Engineer: The target is a bacterial protein containing an endonuclease/exonuclease/phosphatase domain. Its site is built mostly from loops that mix charged side chains with hydrophobic patches, and the binder is a 94-residue minibinder.

The target sequence is: MKKVLLYLFTLLFSTNVVFAKHLDNEMNVMSFNIRMSTKSDGANWWEYRKDLAANVIKFYDVDMFGAQEVLHNQLTDLLDRLPDYGYVGVGREDGKTKGEYSPIFYRKDRFSVVKSGNFWLAEDMNAVGKKGWDAACERVATWAVFKDKESEKEFFFLNTHLDHMGQIARHEGASLVLEQVKQLAGNLPVIVTGDFNAVPTDDPIKVLTDEKDLRHLTHTRTLAPLCYGPEWTFHDYGRVPLDERVWIDYIFIKGNIKVLRHGVLTESLGNLYPSDHCPVISRLLVQ

The starting binder is: RSEMKRILRQLRNSGGSSYPQHRRRFRRDFNIDGSVDDEAFDAFFRKLYAASDDDDDDDDDDDLLDELVDELLDLFDIDEDELEERMERFARHG

In silico complex, binder last:
């Protein structure tokens, strides 16, 4: 009887392990422009809102996120508050720690980095810290191939921040993202996050989503059966009138990915905000 | 001063649906204490965008941008070094 019970227990454990390896796992993906740290933001200076920003990420069970406007001190503040996360990315000014990062954060217990890299949104994408076209500043893209340890599936993730002033830079930057996704991701499922500084009807978004282009991406909101939140992602700490607010933050996908939900998160503690942008979240199933 | 005029020229040429976004970010970066009202900013932006003309004489456009820099100095009651620092911050972050 004891030996039979031990064998039955061992068989059940082995069966459960096999079934767990074949289960598809949902993941929460976020794009989050955290607004760079500057005292000019007054009551919404990063030092006052950094706990709130990190708590939004934790509370919504974010598995992976692309962030924008992350200075080095903000990177360390997030890592201190998010000990279960790793990151990839570099500062846009020197490819090290200077300037804004466009980093990808990921749960270390769930994902491993197969490979990663950075490129600049510029005529020479390998010229570290170079402004591209008519851009006002240097813009960096961060990418990685991740392996999901729970599903054993691999996928490509890219995070960037298109220029806020240069119209040519946004167009050419969007085109460069498509080129690099094609070259680096191959046939892997693709996730792209970012602040694209462009509304859905603007040229850079049309470049990214033109269905006549075989490289095109799809905005996850258009696929989600359940959407939550407003039709805007930028609010300047609530100071922009509702009818002037715009949607400029996106999660795009390509390939075998099911979109289960999409959300725009509007949290505040009175006049204290996580950022001047809303975090954008999608619940995804990489198949 | 020449850098500030370059930034204003670039802001004017940035057009499209990103215009309201730039106006709000500009206000934020320059109006740290909130002492300047939105109507004064709107008047400034109307002057900046009304001067948009691809046939402009370079001397006339340069003089107009000098006037707009002076208007910003008066509007915020700050010196030129402080204005340049705020404009560079605006250009570098957005």

How do they meet?

Analyst: The structures and binding effects here all come from calculation rather than experiment. The binder's first helix lies against target M165. Its second helix runs past target F234 and forms salt bridges with target R35, D236, E244 and D276. Its fifth helix and tail reach target M36, E100 and H164. Each candidate is made from the reference, meaning the best design so far, and compared with it.

Engineer: What does P20→R do? This proline in the second helix has no lasting contact with the target.

Analyst: The candidate is predicted to bind worse, so proline stays. The arginine only grazes target E244, and binder Q21 loses its hydrogen bond to target N197. The mutation may unsettle its neighbor while offering little in return.

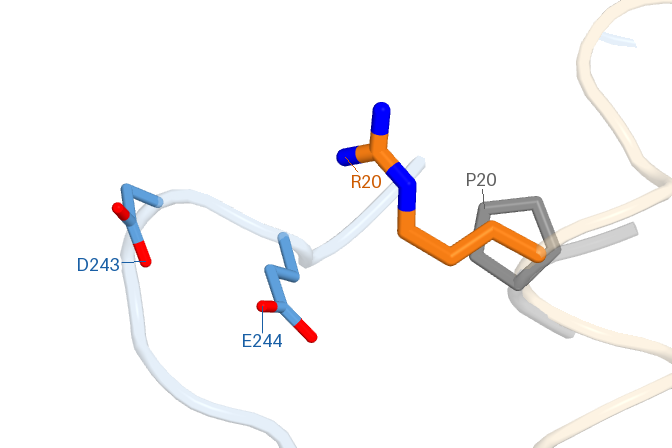
P20→R beside target D243 and E244, with the old side chain gray, the new one orange and target residues blue. In every panel, a dashed line is a polar contact in that particular model; the discussion ignores those that don't recur across predictions.

Engineer: And R28→I, in the same helix? The arginine forms salt bridges with target D236 and D276, though it also lies near positive target R35 and rests against target R239.

Analyst: Predicted affinity decreases sharply, and the reference stands. The binder can no longer be placed reliably, so its new contacts are unknown. Isoleucine cannot pair with the aspartates, which suggests that those salt bridges far outweigh the nearby repulsion.

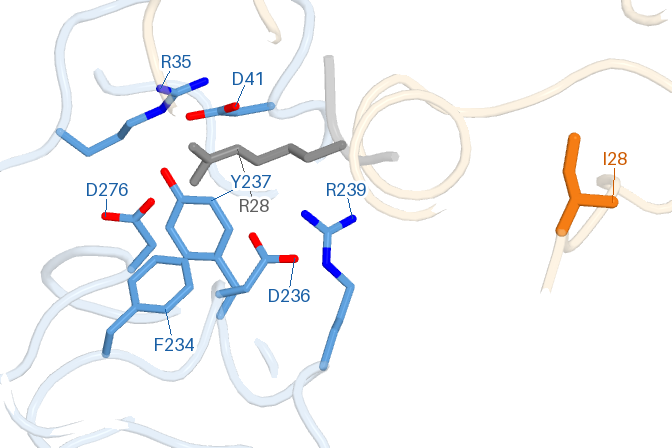
R28→I, laid onto the reference's pose, with target R35, D236, R239 and D276.

Engineer: In the fifth helix, binder R89 leans on target M36. How does R89→F fare?

Analyst: It is favored by the calculation and becomes the reference. Phenylalanine keeps the contact with target M36 and adds target T38, although binder H93 stops packing against target E100. A nonpolar ring probably suits the methionine and the threonine's methyl group better than a charged side chain does.

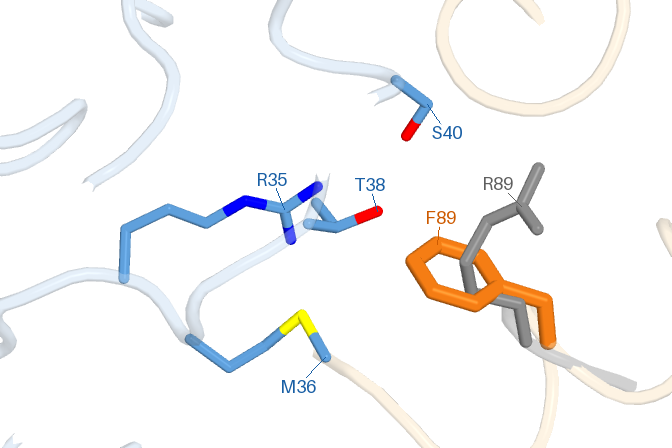
R89→F with target R35, M36, T38 and S40.

Engineer: What about G34→N, at a loop glycine with no consistent partner on the target?

Analyst: That mutation is predicted to be harmful and is dropped. Asparagine finds no partner either, while binder Q21 shifts from target F234 to target V246 and I248. The contacts give no clear explanation, though the loop may need a backbone shape that glycine adopts more easily.

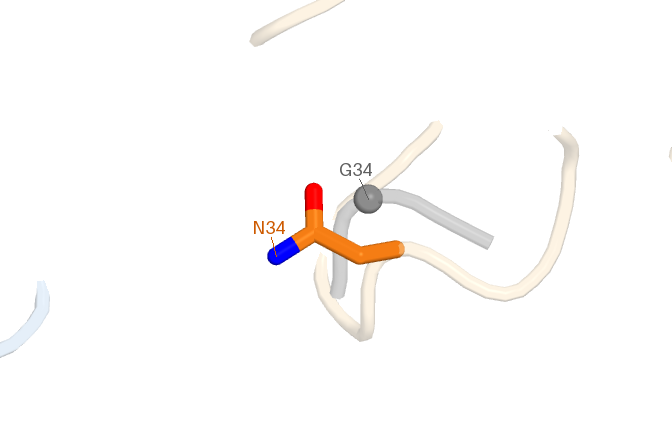
G34→N, with no target residue close enough to be drawn.

Engineer: Binder F89 now sits against target M36 and T38. What happens with F89→Y?

Analyst: Predicted affinity decreases, so phenylalanine remains. Tyrosine holds on to target M36 but loses T38. Elsewhere, binder H22 and R24 gain packing, and R24 loses its salt bridge to target E244. The added hydroxyl may fit poorly on a patch that seems to prefer a nonpolar group.

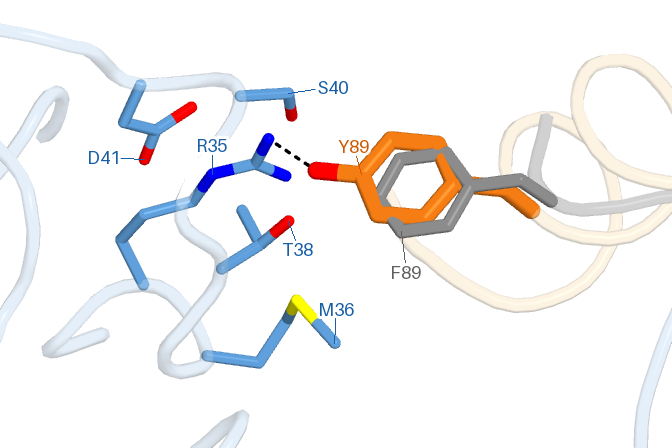
F89→Y with target M36, T38 and their neighbors.

Engineer: Back in the second helix, R25 hydrogen-bonds to target N197 and lies along target F234. How about R25→I?

Analyst: It is disfavored by the calculation, and arginine stays. Isoleucine still touches target F234 but cannot make the hydrogen bond. The binder's tail also rearranges: H93 gains a backbone hydrogen bond to target R35, while G94 loses those to target R139 and H161. A short, branched, uncharged side chain may be a poor match here.

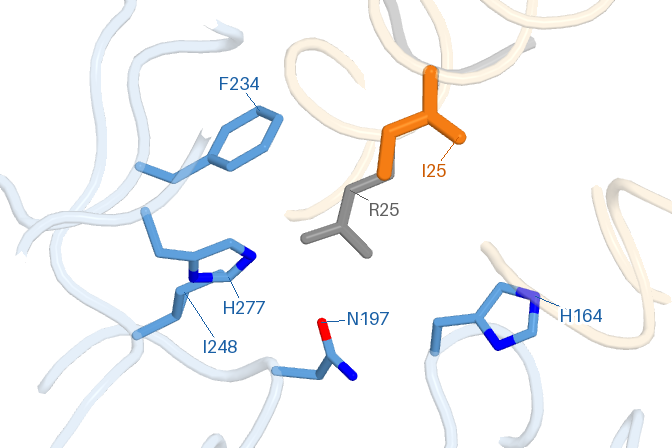
R25→I with target H164, N197, F234, I248 and H277.

Engineer: In the reference, Q10 of the first helix touches target M165. What does Q10→M change?

Analyst: Predicted affinity is about the same, so the reference keeps glutamine. Methionine contacts both target M165 and A136. The extra packing apparently brings no net benefit, and the position seems to accept either flexible side chain.

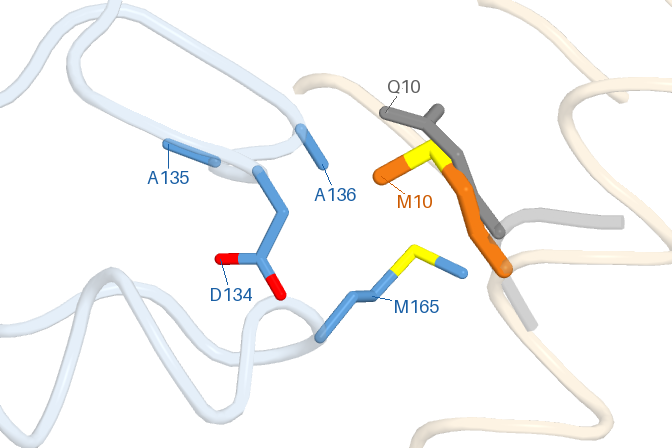
Q10→M with target D134, A135, A136 and M165.

Engineer: And Q21→E? That glutamine in the second helix rests on target F234.

Analyst: This candidate is predicted to bind worse and is set aside. Glutamate still meets target F234, and binder R92 even moves away from the like charge of target K131. Since the side chain's shape hardly changes, the likely cost is placing a negative charge against a hydrophobic surface.

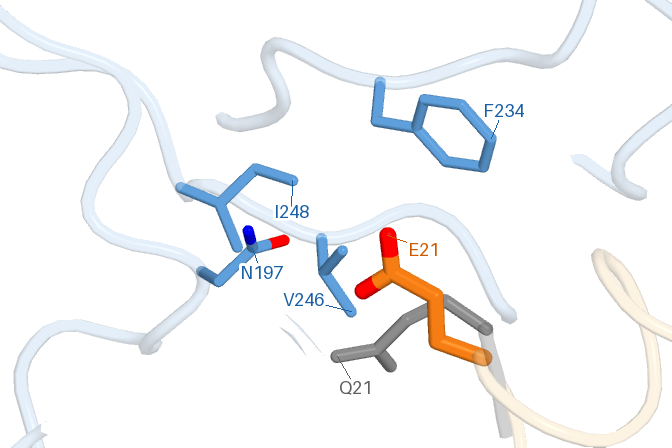
Q21→E with target N197, F234, V246 and I248.

Engineer: In the tail, binder H93 contacts target M36 and hydrogen-bonds to target E100. What comes of H93→M?

Analyst: It is predicted to be very harmful, so histidine is retained. No trustworthy arrangement of the complex emerges. Methionine could supply packing but cannot donate that hydrogen bond, so the histidine's polar ring may help to anchor the tail.

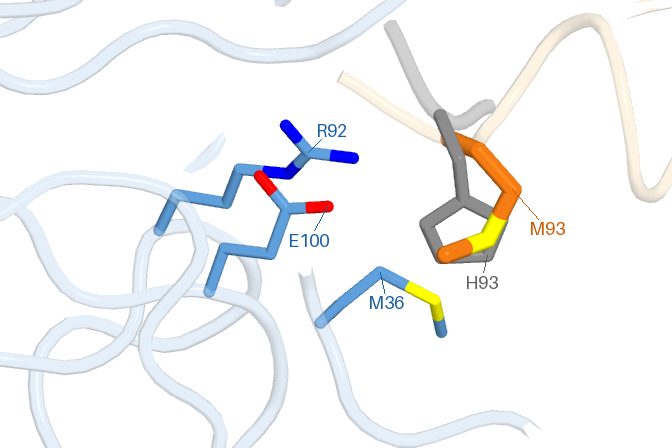
H93→M with target M36, R92 and E100.

Engineer: What about R25→K, again replacing the arginine that meets target N197 and F234?

Analyst: The mutation is predicted to be harmless, but with no gain the reference is unchanged. Lysine lies against target F234 without the hydrogen bond to N197. Isoleucine lacks that bond too, so its loss alone is unlikely to explain the isoleucine result. Length, flexibility or positive charge probably matters more.

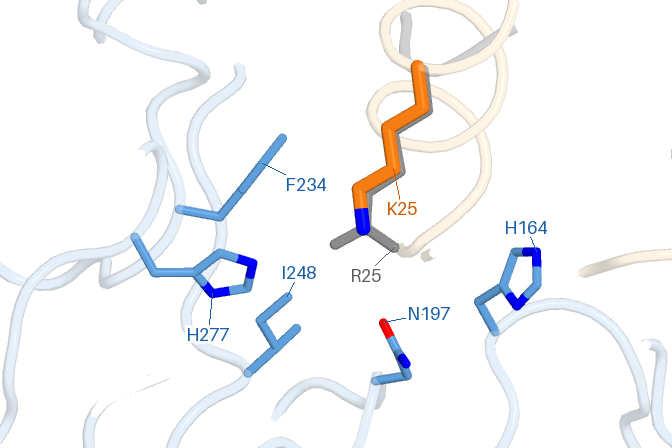
R25→K with target H164, N197, F234, I248 and H277.

Engineer: How does Q21→V do, at the glutamine beside target F234?

Analyst: Predicted affinity increases, and valine is carried forward. It keeps the contact with target F234. Binder S14 gains a backbone hydrogen bond to target R170, and binder H22 settles against target H164. Binder R24 loses its salt bridge to target E244, while binder R92 moves clear of target K131. Together with the glutamate result, this suggests that the aromatic surface prefers a nonpolar neighbor, although the other shifts may contribute.

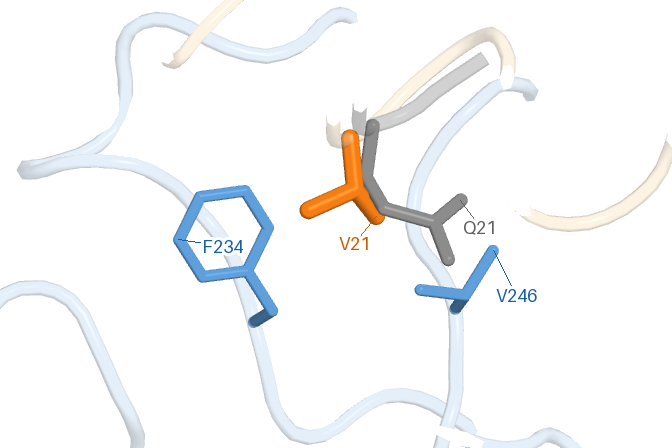
Q21→V with target F234 and V246.

Engineer: In the fifth helix, F90 presses against target M165, and its backbone hydrogen-bonds to target H164. What does F90→Y do?

Analyst: The calculation disfavors it, so phenylalanine stays. Tyrosine preserves those contacts, and binder V21 reaches target V246, but binder S14 loses its bond to target R170. The local contacts don't explain the result. Perhaps making room for the hydroxyl disturbs the first helix.

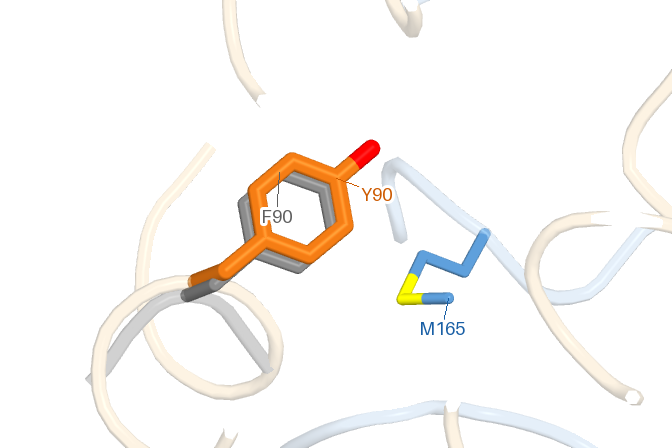
F90→Y with target M165.

Engineer: And H22→N? This histidine in the second helix lies against target H164 and hydrogen-bonds to its backbone.

Analyst: The candidate is predicted to bind better and takes over as the reference. Asparagine keeps the hydrogen bond and gives up the packing. Meanwhile, binder R24 picks up target P241 and recovers its salt bridge to target E244. A smaller side chain making the same bond may let the helix sit more comfortably.

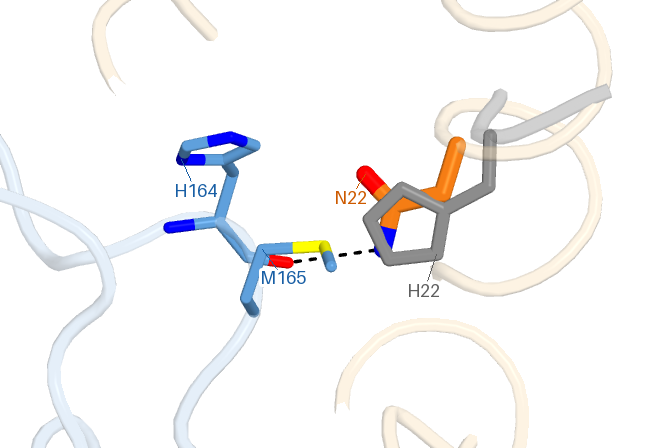
H22→N with target H164 and M165.

Engineer: What about L11→M + P20→R + R24→Y? In the first helix, L11 only brushes target M165. In the second, P20 now just reaches target E244, while R24 forms a salt bridge with that glutamate and lies across target V240 and P241.

Analyst: Together they are predicted to be helpful, and all three are kept. Binder M11 packs against target M165, and binder R20 against target V246. Binder Y24 still covers target V240 and P241 and now hydrogen-bonds to E244. Binder N13 loses its backbone hydrogen bond to target Q167. Broader packing is a plausible reason, but no single mutation can take the credit. P20→R alone is disfavored in the starting design, so it may either benefit from its new surroundings or be a cost that the others outweigh.

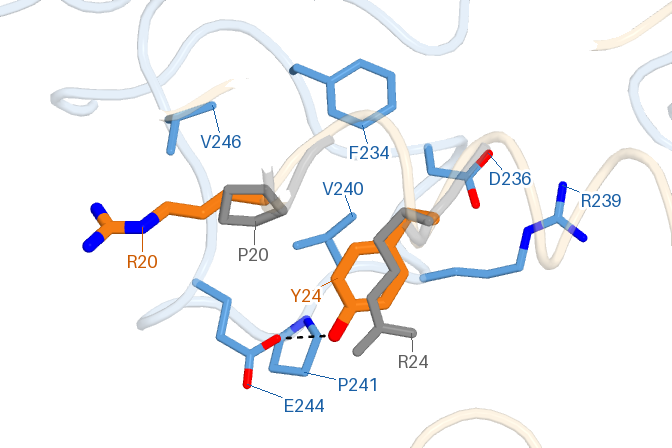
R24→Y + P20→R with target V240, P241, E244 and V246.

Engineer: Which design is best overall?

Analyst: That one, which carries L11→M + P20→R + Q21→V + H22→N + R24→Y + R89→F. It is predicted to bind far better than the start, and its interface is modelled with confidence.

Its sequence is: RSEMKRILRQMRNSGGSSYRVNRYRFRRDFNIDGSVDDEAFDAFFRKLYAASDDDDDDDDDDDLLDELVDELLDLFDIDEDELEERMEFFARHG

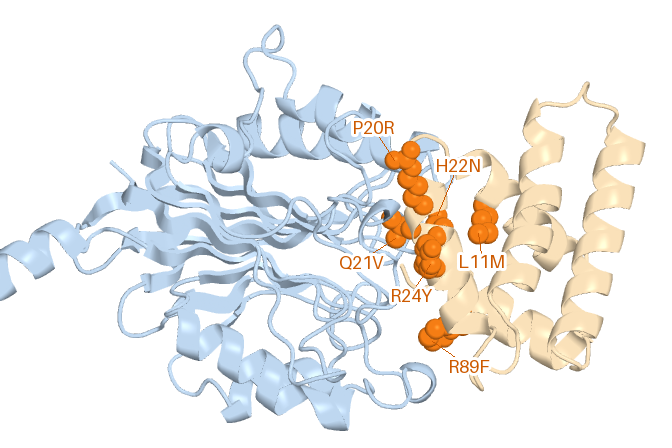
The whole final complex, with the target pale blue, the binder pale orange and side chains that differ from the start as orange spheres.

Engineer: So what does this target want from a binder?

Analyst: The predictions favor keeping the binder's apparent polar anchors, R28 against target D236 and D276, and H93 against target E100. Around them, they favor nonpolar side chains: valine at 21 on target F234, phenylalanine at 89 on target M36 and T38, and phenylalanine at 90 on target M165.

Binder position 22 does well with a small hydrogen-bonding residue, 25 with a long positive one, and 10 with either glutamine or methionine. Binder M11, R20 and Y24 are supported only as a group.

The predictions argue against a negative charge at 21, isoleucine at 25, a ring hydroxyl at 89 or 90, and asparagine in place of the loop glycine at 34. Above all, they disfavor trading either polar anchor for a hydrophobic side chain.